Side-chain substitutions in an antibody Fv modelled against a Litoreibacter GFA family protein

The chemical problem at this site was one of mixed character. On the target, a GFA family protein from Litoreibacter, acidic and basic side chains lay among aliphatic and aromatic ones across strands, helices and loops, so a binder had to cover nonpolar surface while accommodating charges of both signs. All structures were computed, and every outcome reflects a predicted interface rather than a measured affinity.

Target sequence, possibly a single domain of the protein: MSGSGAGTRQTASCHCGAVEITFTMKDDWSDARRCDCSLCRRVKPAALSSDVDALEVIRGQDTLKLYQFGTKTARHYFCGICGTHTHHQRRSNPSEMGVNVGCIVGADPRSAGDALWVDGVRHPNDPK

Starting Fv: VH: EVQLVESGGGLVQPGGSLRLSCAASGFTIINKYIHWVRQAPGKGLEWVAAIYASSGKTYYADSVKGRFTISADTSKNTAYLQMNSLRAEDTAVYYCSRELHLIGFPVWGQGTLVTVSS VL: DIQMTQSPSSLSASVGDRVTITCRASQDIYNDLAWYQQKPGKAPKLLIYSASVLKSGVPSRFSGSRSGTDFTLTISSLQPEDFATYYCQQILSLPLTFGQGTKVEIK

Structure prediction before any mutation:
């Protein structure tokens, strides 16, 4: 199969438009993932993967806000104006970013409805 | 090819002024942080200043605040460092660099030497 | 401001040696640390970002690690082209401060 998925360049933006990023999809849309960690259970973003060096902030890098918790190895980025979670650096693989599917321009967020849940909570009794 | 080229270095007396240029090619500076970093002879790297051209936000090391002004001209794709009230301790090679989000400085210019002496 | 304390200031080593350089941050900087190599008369070259991720094209003998606020650059088997000065840099917040540098010299 050709045409879409891995290798495709995408644009994502926050709700207010102040933050805009471009990235190259590492995987297909069907490989979008959700995490059940304490942050993700509240914001619940399905995310597509990109390599860190294939992601570029093309607007509003000075508007991004970093949030970290727990072991503080994952880096979560939000628009400092509207609060939209746009992307995060994964704790399990710091060479890899997750991009919020809901921010991708032209995308239907329902396309990630069957996204795989990955364990953001280490079994059993991990600290949060 | 992404490149940064510094120019404008030279010999200047204490109290004097110089303007450094950092000409960019292969990318547009409007949505990037451009930084100045200096290195005194035989010494380490010291961060000096940064600008985010689209917002005009600027940042300075305490050692240069009030004396140096970083600016950008997006139509020429060039950043500048105006250095006033120069002191002997400002003697250094001045590099410009482009920051990439989460990566740091993958691209540096070749540097331009500023010598401040009587 | 976040201060980066790098050690040693210099070291002598032979080709094939394992070399370890350390950098300590004055406060938590998470994984926001880069390592650079600089040869005389040249601009610094980025080796590692996010504490442990090798930049594309950097030989696999280079590695980075983090324990709390302590960061380590390791060269597993020193090569002739690795004799240089190495700098750490925190990239969490402005001013983006550097360590003092470590000069790796031929023994």
């Amino acid at each position: 199969m050709s045409g879409s998925g891995a290798g495709t360049r995408q644009t994502a933006s926050c709700h207010c438009g102040a933050v805009e990023i471009t990235f190259t999809m590492k995987d297909d849309w069907s490989d979008a993932r959700r995490c059940d960690c304490s942050l993700c259970r509240r914001v619940k973003p399905a995310a597509l993967s990109s390599d860190v060096d294939a992601l570029e902030v093309i607007r509003g890098q000075d508007t991004l806000k970093l949030y970290q918790f727990g072991t503080k190895t994952a880096r979560h980025y939000f628009c400092g104006i509207c609060g939209t979670h746009t992307h995060h650096q994964r704790r399990s693989n710091p060479s890899e970013m997750g991009v919020n599917v809901g921010c991708i321009v032209g995308a239907d967020p329902r396309s990630a409805g069957d996204a795989l849940w990955v364990d953001g909570v280490r079994h059993p009794n991990d600290p949060k | 090819e992404v490149q940064l080229v510094e120019s404008g270095g030279g010999l200047v007396q204490p109290g004097g002024s110089l303007r450094l240029s950092c000409a960019a090619s292969g990318f547009t500076i409007i949505n990037k942080y451009i930084h100045w970093v200096r290195q005194a002879p035989g010494k380490g790297l010291e961060w000096v200043a940064a600008i985010y051209a689209s917002s005009g936000k600027t940042y300075y090391a305490d050692s240069v605040k009030g004396r140096f002004t970083i600016s950008a001209d997006t139509s020429k794709n060039t950043a500048y460092l105006q250095m006033n009230s120069l002191r002997a301790e400002d003697t250094a090679v001045y590099y410009c660099s482009r920051e990439l989000h989460l990566i740091g400085f993958p691209v540096w210019g070749q540097g331009t030497l500023v010598t401040v002496s009587s | 401001d976040i201060q980066m304390t790098q050690s040693p200031s210099s070291l002598s080593a032979s080709v094939g040696d394992r070399v370890t350089i350390t950098c300590r941050a004055s406060q938590d900087i998470y994984n926001d640390l880069a390592w650079y190599q600089q040869k005389p008369g040249k601009a610094p070259k980025l080796l590692i970002y996010s504490a442990s991720v090798l930049k594309s094209g950097v030989p696999s003998r280079f590695s980075g690690s983090r324990s709390g606020t302590d960061f380590t650059l390791t060269i597993s088997s020193l090569q002739p082209e690795d004799f240089a000065t190495y700098y750490c840099q925190q990239i969490l917040s402005l001013p983006l401060t550097f360590g003092q540098g470590t000069k790796v010299e031929i023994k």

Residues are numbered sequentially along each chain, not by an antibody convention. Binder residues are marked VH or VL, and unmarked residues belong to the target. Each mutant was made from, and compared with, the best design at that point, termed the parent sequence.

(1) With VL I91L, predicted affinity for the target was maintained. Neither isoleucine nor leucine at this CDR-L3 position made steady contact with the target, and the loss of packing between VL Tyr30 and Gln68 had no evident cost. The parent sequence was retained.

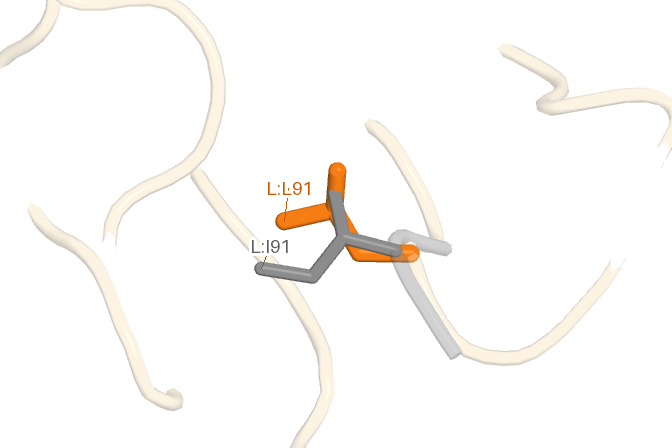
VL I91L, with no target residue near enough to be drawn; in all close-ups the old side chain is gray, the new one orange and target residues blue. Throughout, dashed lines are the polar contacts of just the one model drawn; only those that persist from model to model count as bonds in the text.

(2) VH H101F greatly weakened predicted binding. In the parent sequence, VH His101 of CDR-H3 packed against Val57 and Tyr77 and hydrogen-bonded to His87. The mutant could not be placed reliably on the target, so its contacts were unknown. Phenylalanine keeps an aromatic ring but is larger and lacks the imidazole nitrogens, which suggested that the position needed a compact ring able to hydrogen-bond. The substitution was discarded.

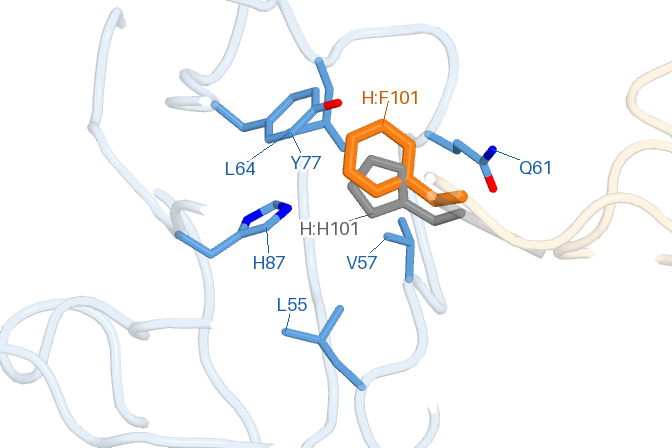
VH H101F, overlaid on the parent pose, with target Val57, Tyr77 and His87.

(3) Under VH Y33R/H101D, the modelled interface became much weaker, and no dependable binding geometry emerged. VH Tyr33 of CDR-H1 had lain against Gln61 and Asp62. Arginine might in principle pair with Asp62, but it gave up the flat ring, while aspartate at VH 101 brought a charge to a spot bordered by Val57 and Tyr77. Either could have been responsible, and neither was kept.

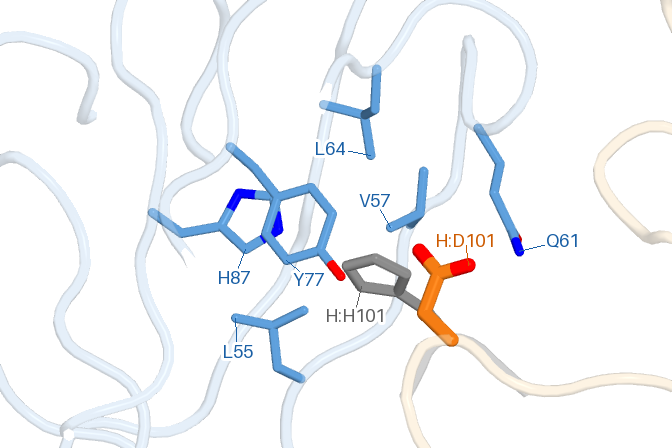
VH H101D, overlaid on the parent pose, with target Val57, Tyr77 and His87.

(4) The VH Y52F/H101Y mutant was predicted to bind far less tightly than the parent sequence, and its position on the target was unresolved. VH Tyr52 of CDR-H2 had packed against Gln61 and Asp62 and hydrogen-bonded to the backbone of Gly60 and Gln61. Phenylalanine removed its hydroxyl, while tyrosine at VH 101 was considerably longer than histidine. The two effects could not be separated, although all three mutants lacking VH His101 had fared badly. The pair was dropped.

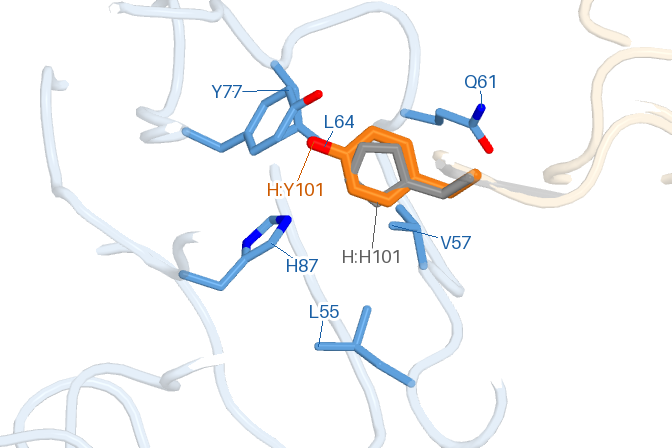
VH H101Y, overlaid on the parent pose, with target Val57, Tyr77 and His87.

(5) VL Y49E likely made the Fv a much looser binder. VL Tyr49, a framework residue, had packed against Val52, and the mutant yielded no trustworthy model of the complex. Glutamate would be a poor cover for a valine and would bring negative charge near Asp53, either of which might explain the loss. Tyrosine was retained.

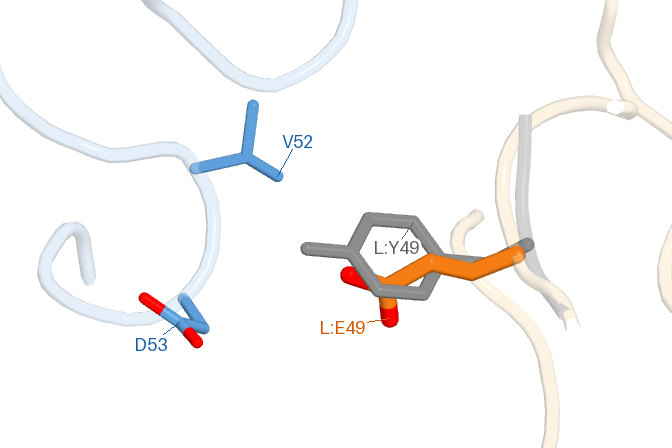
VL Y49E, overlaid on the parent pose, with target Val52 and Asp53.

(6) With VL D32W, predicted affinity worsened sharply. VL Asp32 of CDR-L1 had rested against Arg75 and formed a salt bridge with it, whereas the mutant could not be docked with confidence. Tryptophan can stack on arginine, but here the missing charge, the added bulk or both apparently outweighed any such benefit. The parent sequence stood.

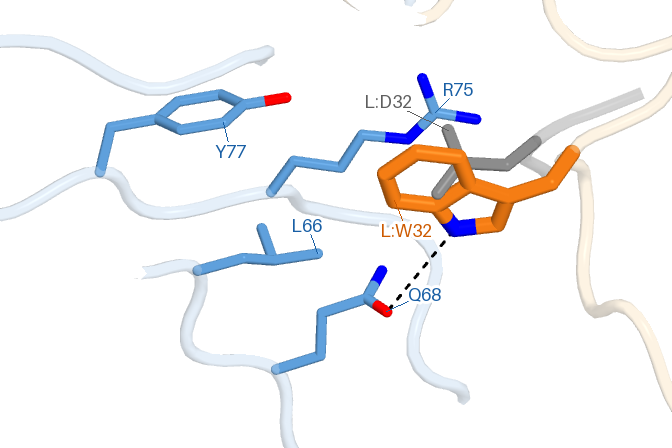
VL D32W with target Leu66, Gln68, Arg75 and Tyr77.

(7) VH L102I strengthened predicted binding. In CDR-H3, VH Leu102 had packed against Val52, Arg75, Tyr77 and Met97. Isoleucine kept Val52, Tyr77 and Met97 and exchanged Arg75 for Gln89, while VL Tyr30 lost its packing on Gln68. Because the two isomers have similar size and hydrophobicity, the gain probably came from shape, with the β-branched side chain fitting this largely nonpolar patch better. This mutant became the parent sequence.

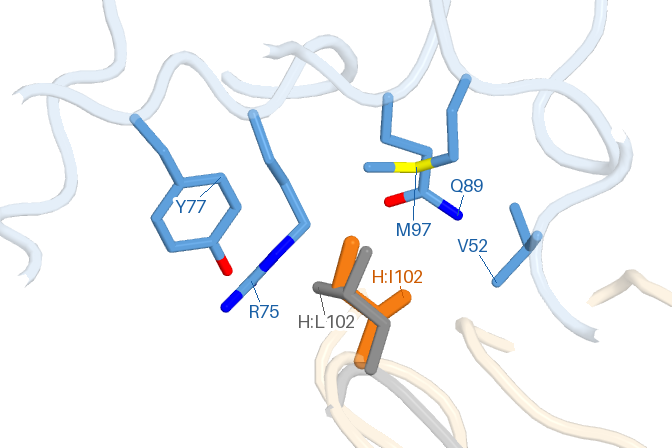
VH L102I with target Val52, Arg75, Tyr77, Gln89 and Met97.

(8) Under VH N31K and VL S50L together, the predicted interface became far weaker, with no reliable placement of the Fv. VH Asn31 of CDR-H1 had packed against Ile58 and hydrogen-bonded to its backbone, and VL Ser50 of CDR-L2 had hydrogen-bonded to Gln89. Lysine may have been repelled by nearby Arg59, and leucine replaced a small hydroxyl side chain with nonpolar bulk. Their contributions were not separated, and both were discarded.

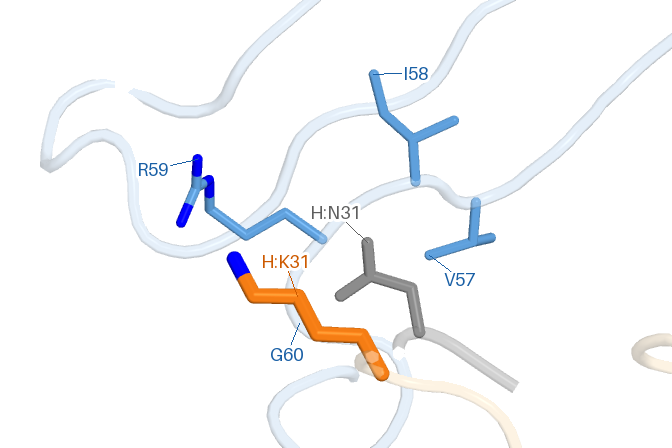
VH N31K, overlaid on the parent pose, with target Val57, Ile58, Arg59 and Gly60.

(9) The VH L100K mutant was predicted to bind more tightly than the parent sequence. Leucine at this CDR-H3 position had made no lasting contact with the target. Lysine packed against Asp53, hydrogen-bonded to its backbone and formed a salt bridge with Glu56. VL Lys55 also gained packing and a salt bridge with Asp53, while VH Lys32 ceased to pack against Glu56. A long cationic side chain appeared to turn an idle position into a partner for this acidic patch, and the substitution was carried forward.

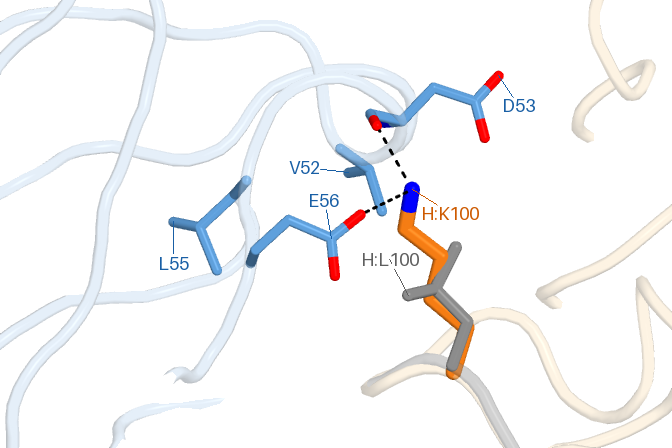
VH L100K with target Val52, Asp53, Leu55 and Glu56.

(10) VH I102P likely made the Fv a looser binder. Proline still met Val52 and Met97 and picked up Arg75, but it lost the contacts of isoleucine with Tyr77 and Gln89. VH His101 lost Val57 and its hydrogen bond to His87, bonding to Arg75 instead, and VH Lys100 stopped packing on Asp53 while gaining a hydrogen bond to the Leu55 backbone. The short, constrained ring seemed both to underfill the patch and to shift its neighbours in the loop. Isoleucine was kept.

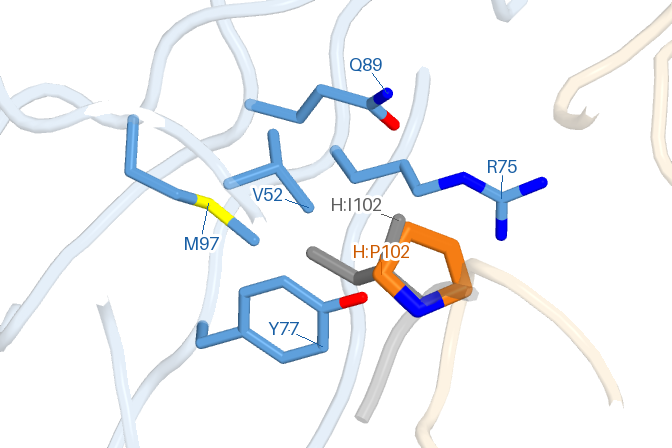
VH I102P with target Val52, Arg75, Tyr77, Gln89 and Met97.

(11) With VH S54A and VL I91L together, predicted affinity improved. Neither position, in CDR-H2 and CDR-L3 respectively, contacted the target steadily before or after. Elsewhere, VH Tyr33 regained packing on Asp62, VH Tyr52 regained its hydrogen bond to the Gly60 backbone, and VH Lys100 added a salt bridge with Asp53. The benefit was therefore presumably indirect, perhaps through loop positioning. VL I91L had been neutral alone, but in an earlier background, so the gain could not be firmly assigned to VH S54A. Both entered the parent sequence.

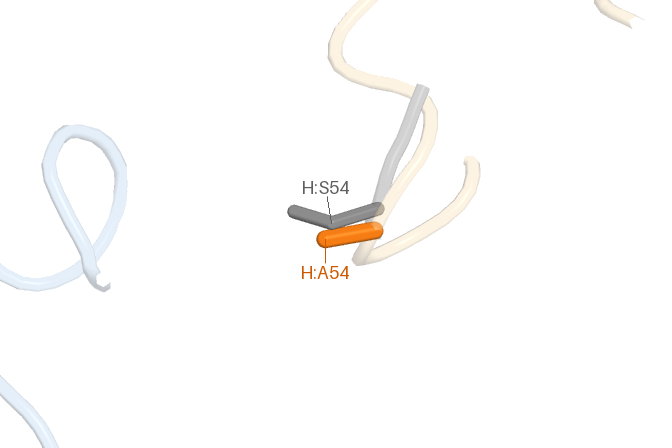
VH S54A, with no target residue near enough to be drawn.

(12) VH A53P left predicted binding essentially unchanged. Neither alanine nor proline at this CDR-H2 position engaged the target consistently, and the loop apparently tolerated the backbone constraint. The substitution was not adopted.

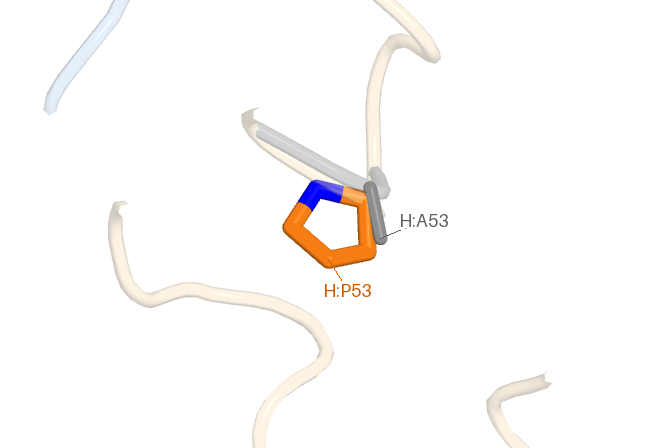
VH A53P, with no target residue near enough to be drawn.

(13) Under VH Y52N, the computed interface became weaker. The tyrosine's packing against Gln61 and Asp62 and its hydrogen bonds to the Gly60 and Gln61 backbone gave way to a glancing contact with Asp62. A new hydrogen bond from VH Tyr33 to Asp62 did not make up the difference. Asparagine was probably too short to cover this surface, and the parent sequence was retained.

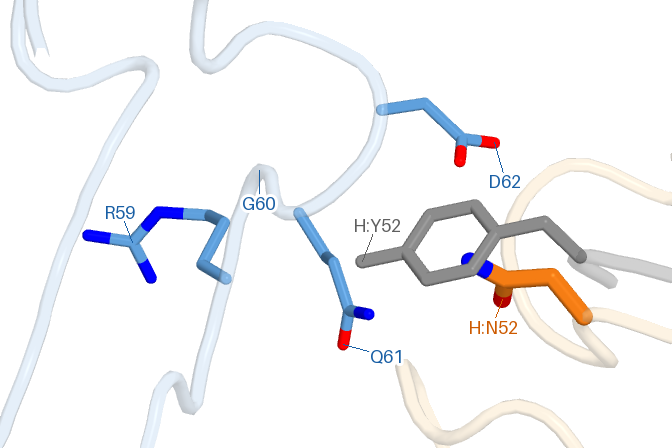
VH Y52N with target Arg59, Gly60, Gln61 and Asp62.

(14) The VL Y30R mutant was predicted to bind about as tightly as the parent sequence. VL Tyr30 of CDR-L1 had packed against Lys72 and hydrogen-bonded to it. Arginine kept the packing and hydrogen-bonded to Gln68 instead, but placed its positive charge close to that of Lys72. The gains and losses may have cancelled, and the substitution was not carried forward.

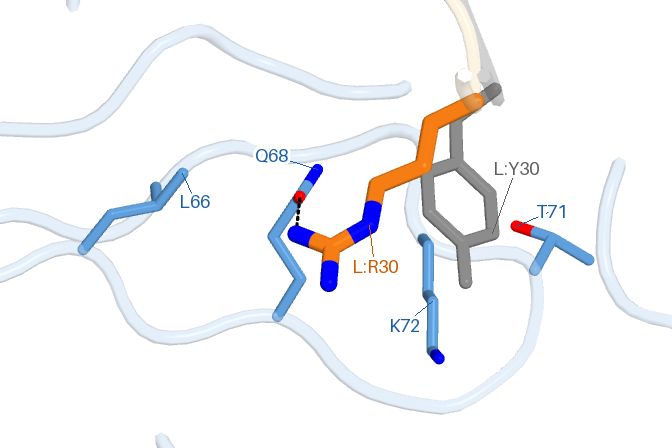
VL Y30R with target Leu66, Gln68, Thr71 and Lys72.

(15) VH N31Y likely made the Fv neither tighter nor looser. Like asparagine in this parent sequence, tyrosine packed against Ile58 and Arg59, but it made no hydrogen bond to the Ile58 backbone. Asp62 also lost its hydrogen bond with VH Ser55 and its salt bridge with VH Lys57. The contacts did not explain why these losses cost so little. Asparagine was kept.

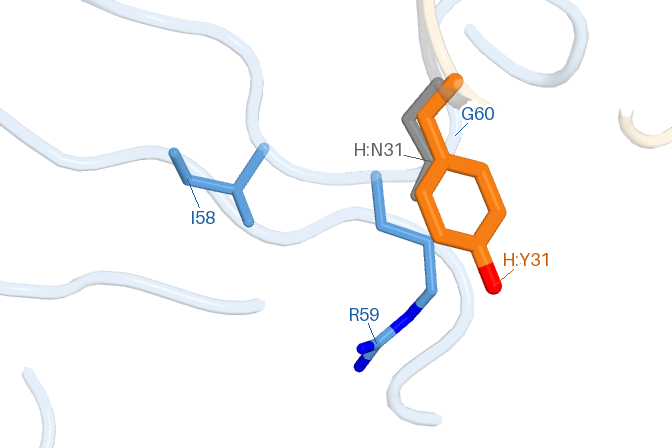
VH N31Y with target Ile58, Arg59 and Gly60.

(16) With VH Y52M/I103V, predicted affinity was maintained. Methionine packed against Asp62 but lost the tyrosine's contact with Gln61 and its backbone hydrogen bonds. In CDR-H3, valine only grazed Val52 and Asp53, against which isoleucine had packed. VH Glu99 gained a hydrogen bond to Gln61, and VH Lys100 lost its salt bridge with Asp53. The contrast with VH Y52N suggested that packing on Asp62 mattered more than the backbone hydrogen bonds, although the second substitution left this uncertain. The parent sequence stood.

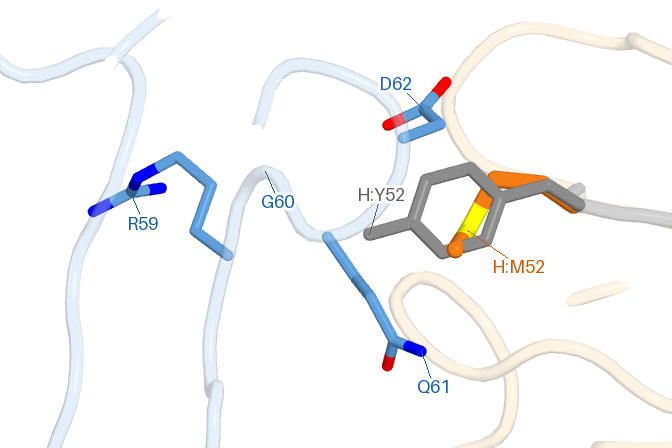
VH Y52M with target Arg59, Gly60, Gln61 and Asp62.

The best design overall carried VH S54A/L100K/L102I and VL I91L. It was predicted to bind far better than the starting Fv, and its modelled interface was of moderate confidence.

Final Fv: VH: EVQLVESGGGLVQPGGSLRLSCAASGFTIINKYIHWVRQAPGKGLEWVAAIYAASGKTYYADSVKGRFTISADTSKNTAYLQMNSLRAEDTAVYYCSREKHIIGFPVWGQGTLVTVSS VL: DIQMTQSPSSLSASVGDRVTITCRASQDIYNDLAWYQQKPGKAPKLLIYSASVLKSGVPSRFSGSRSGTDFTLTISSLQPEDFATYYCQQLLSLPLTFGQGTKVEIK

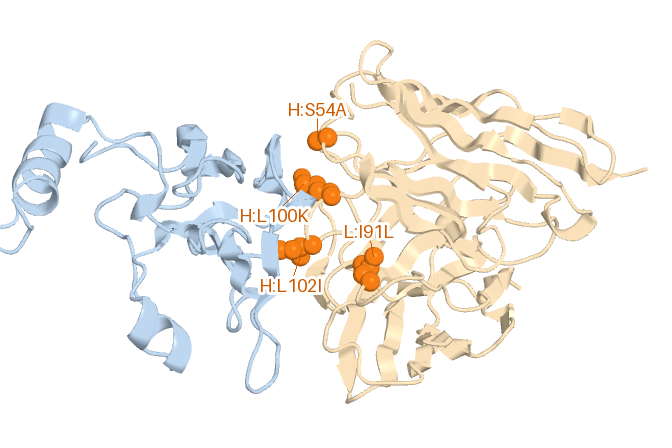
The whole final complex, with the target pale blue, the binder pale orange and the side chains that differ from the start shown as orange spheres.

Taken together, the predictions favored an interface centred on CDR-H3, with lysine at VH 100 facing Asp53 and Glu56, histidine at VH 101 reaching Val57, Tyr77 and His87, and isoleucine at VH 102 against Val52, Tyr77, Gln89 and Met97. Around this core they favored an aromatic residue at VL 49 over Val52, an acidic one at VL 32 opposite Arg75, and a side chain at VH 52 long enough to pack on Asp62. VH 31, VH 53 and VL 30 each tolerated a substitution without benefit, and residues out of contact with the target could still matter indirectly. The predictions disfavored replacing VH His101, proline at VH 102, asparagine at VH 52, negative charge at VL 49, and bulk in place of the carboxylate at VL 32.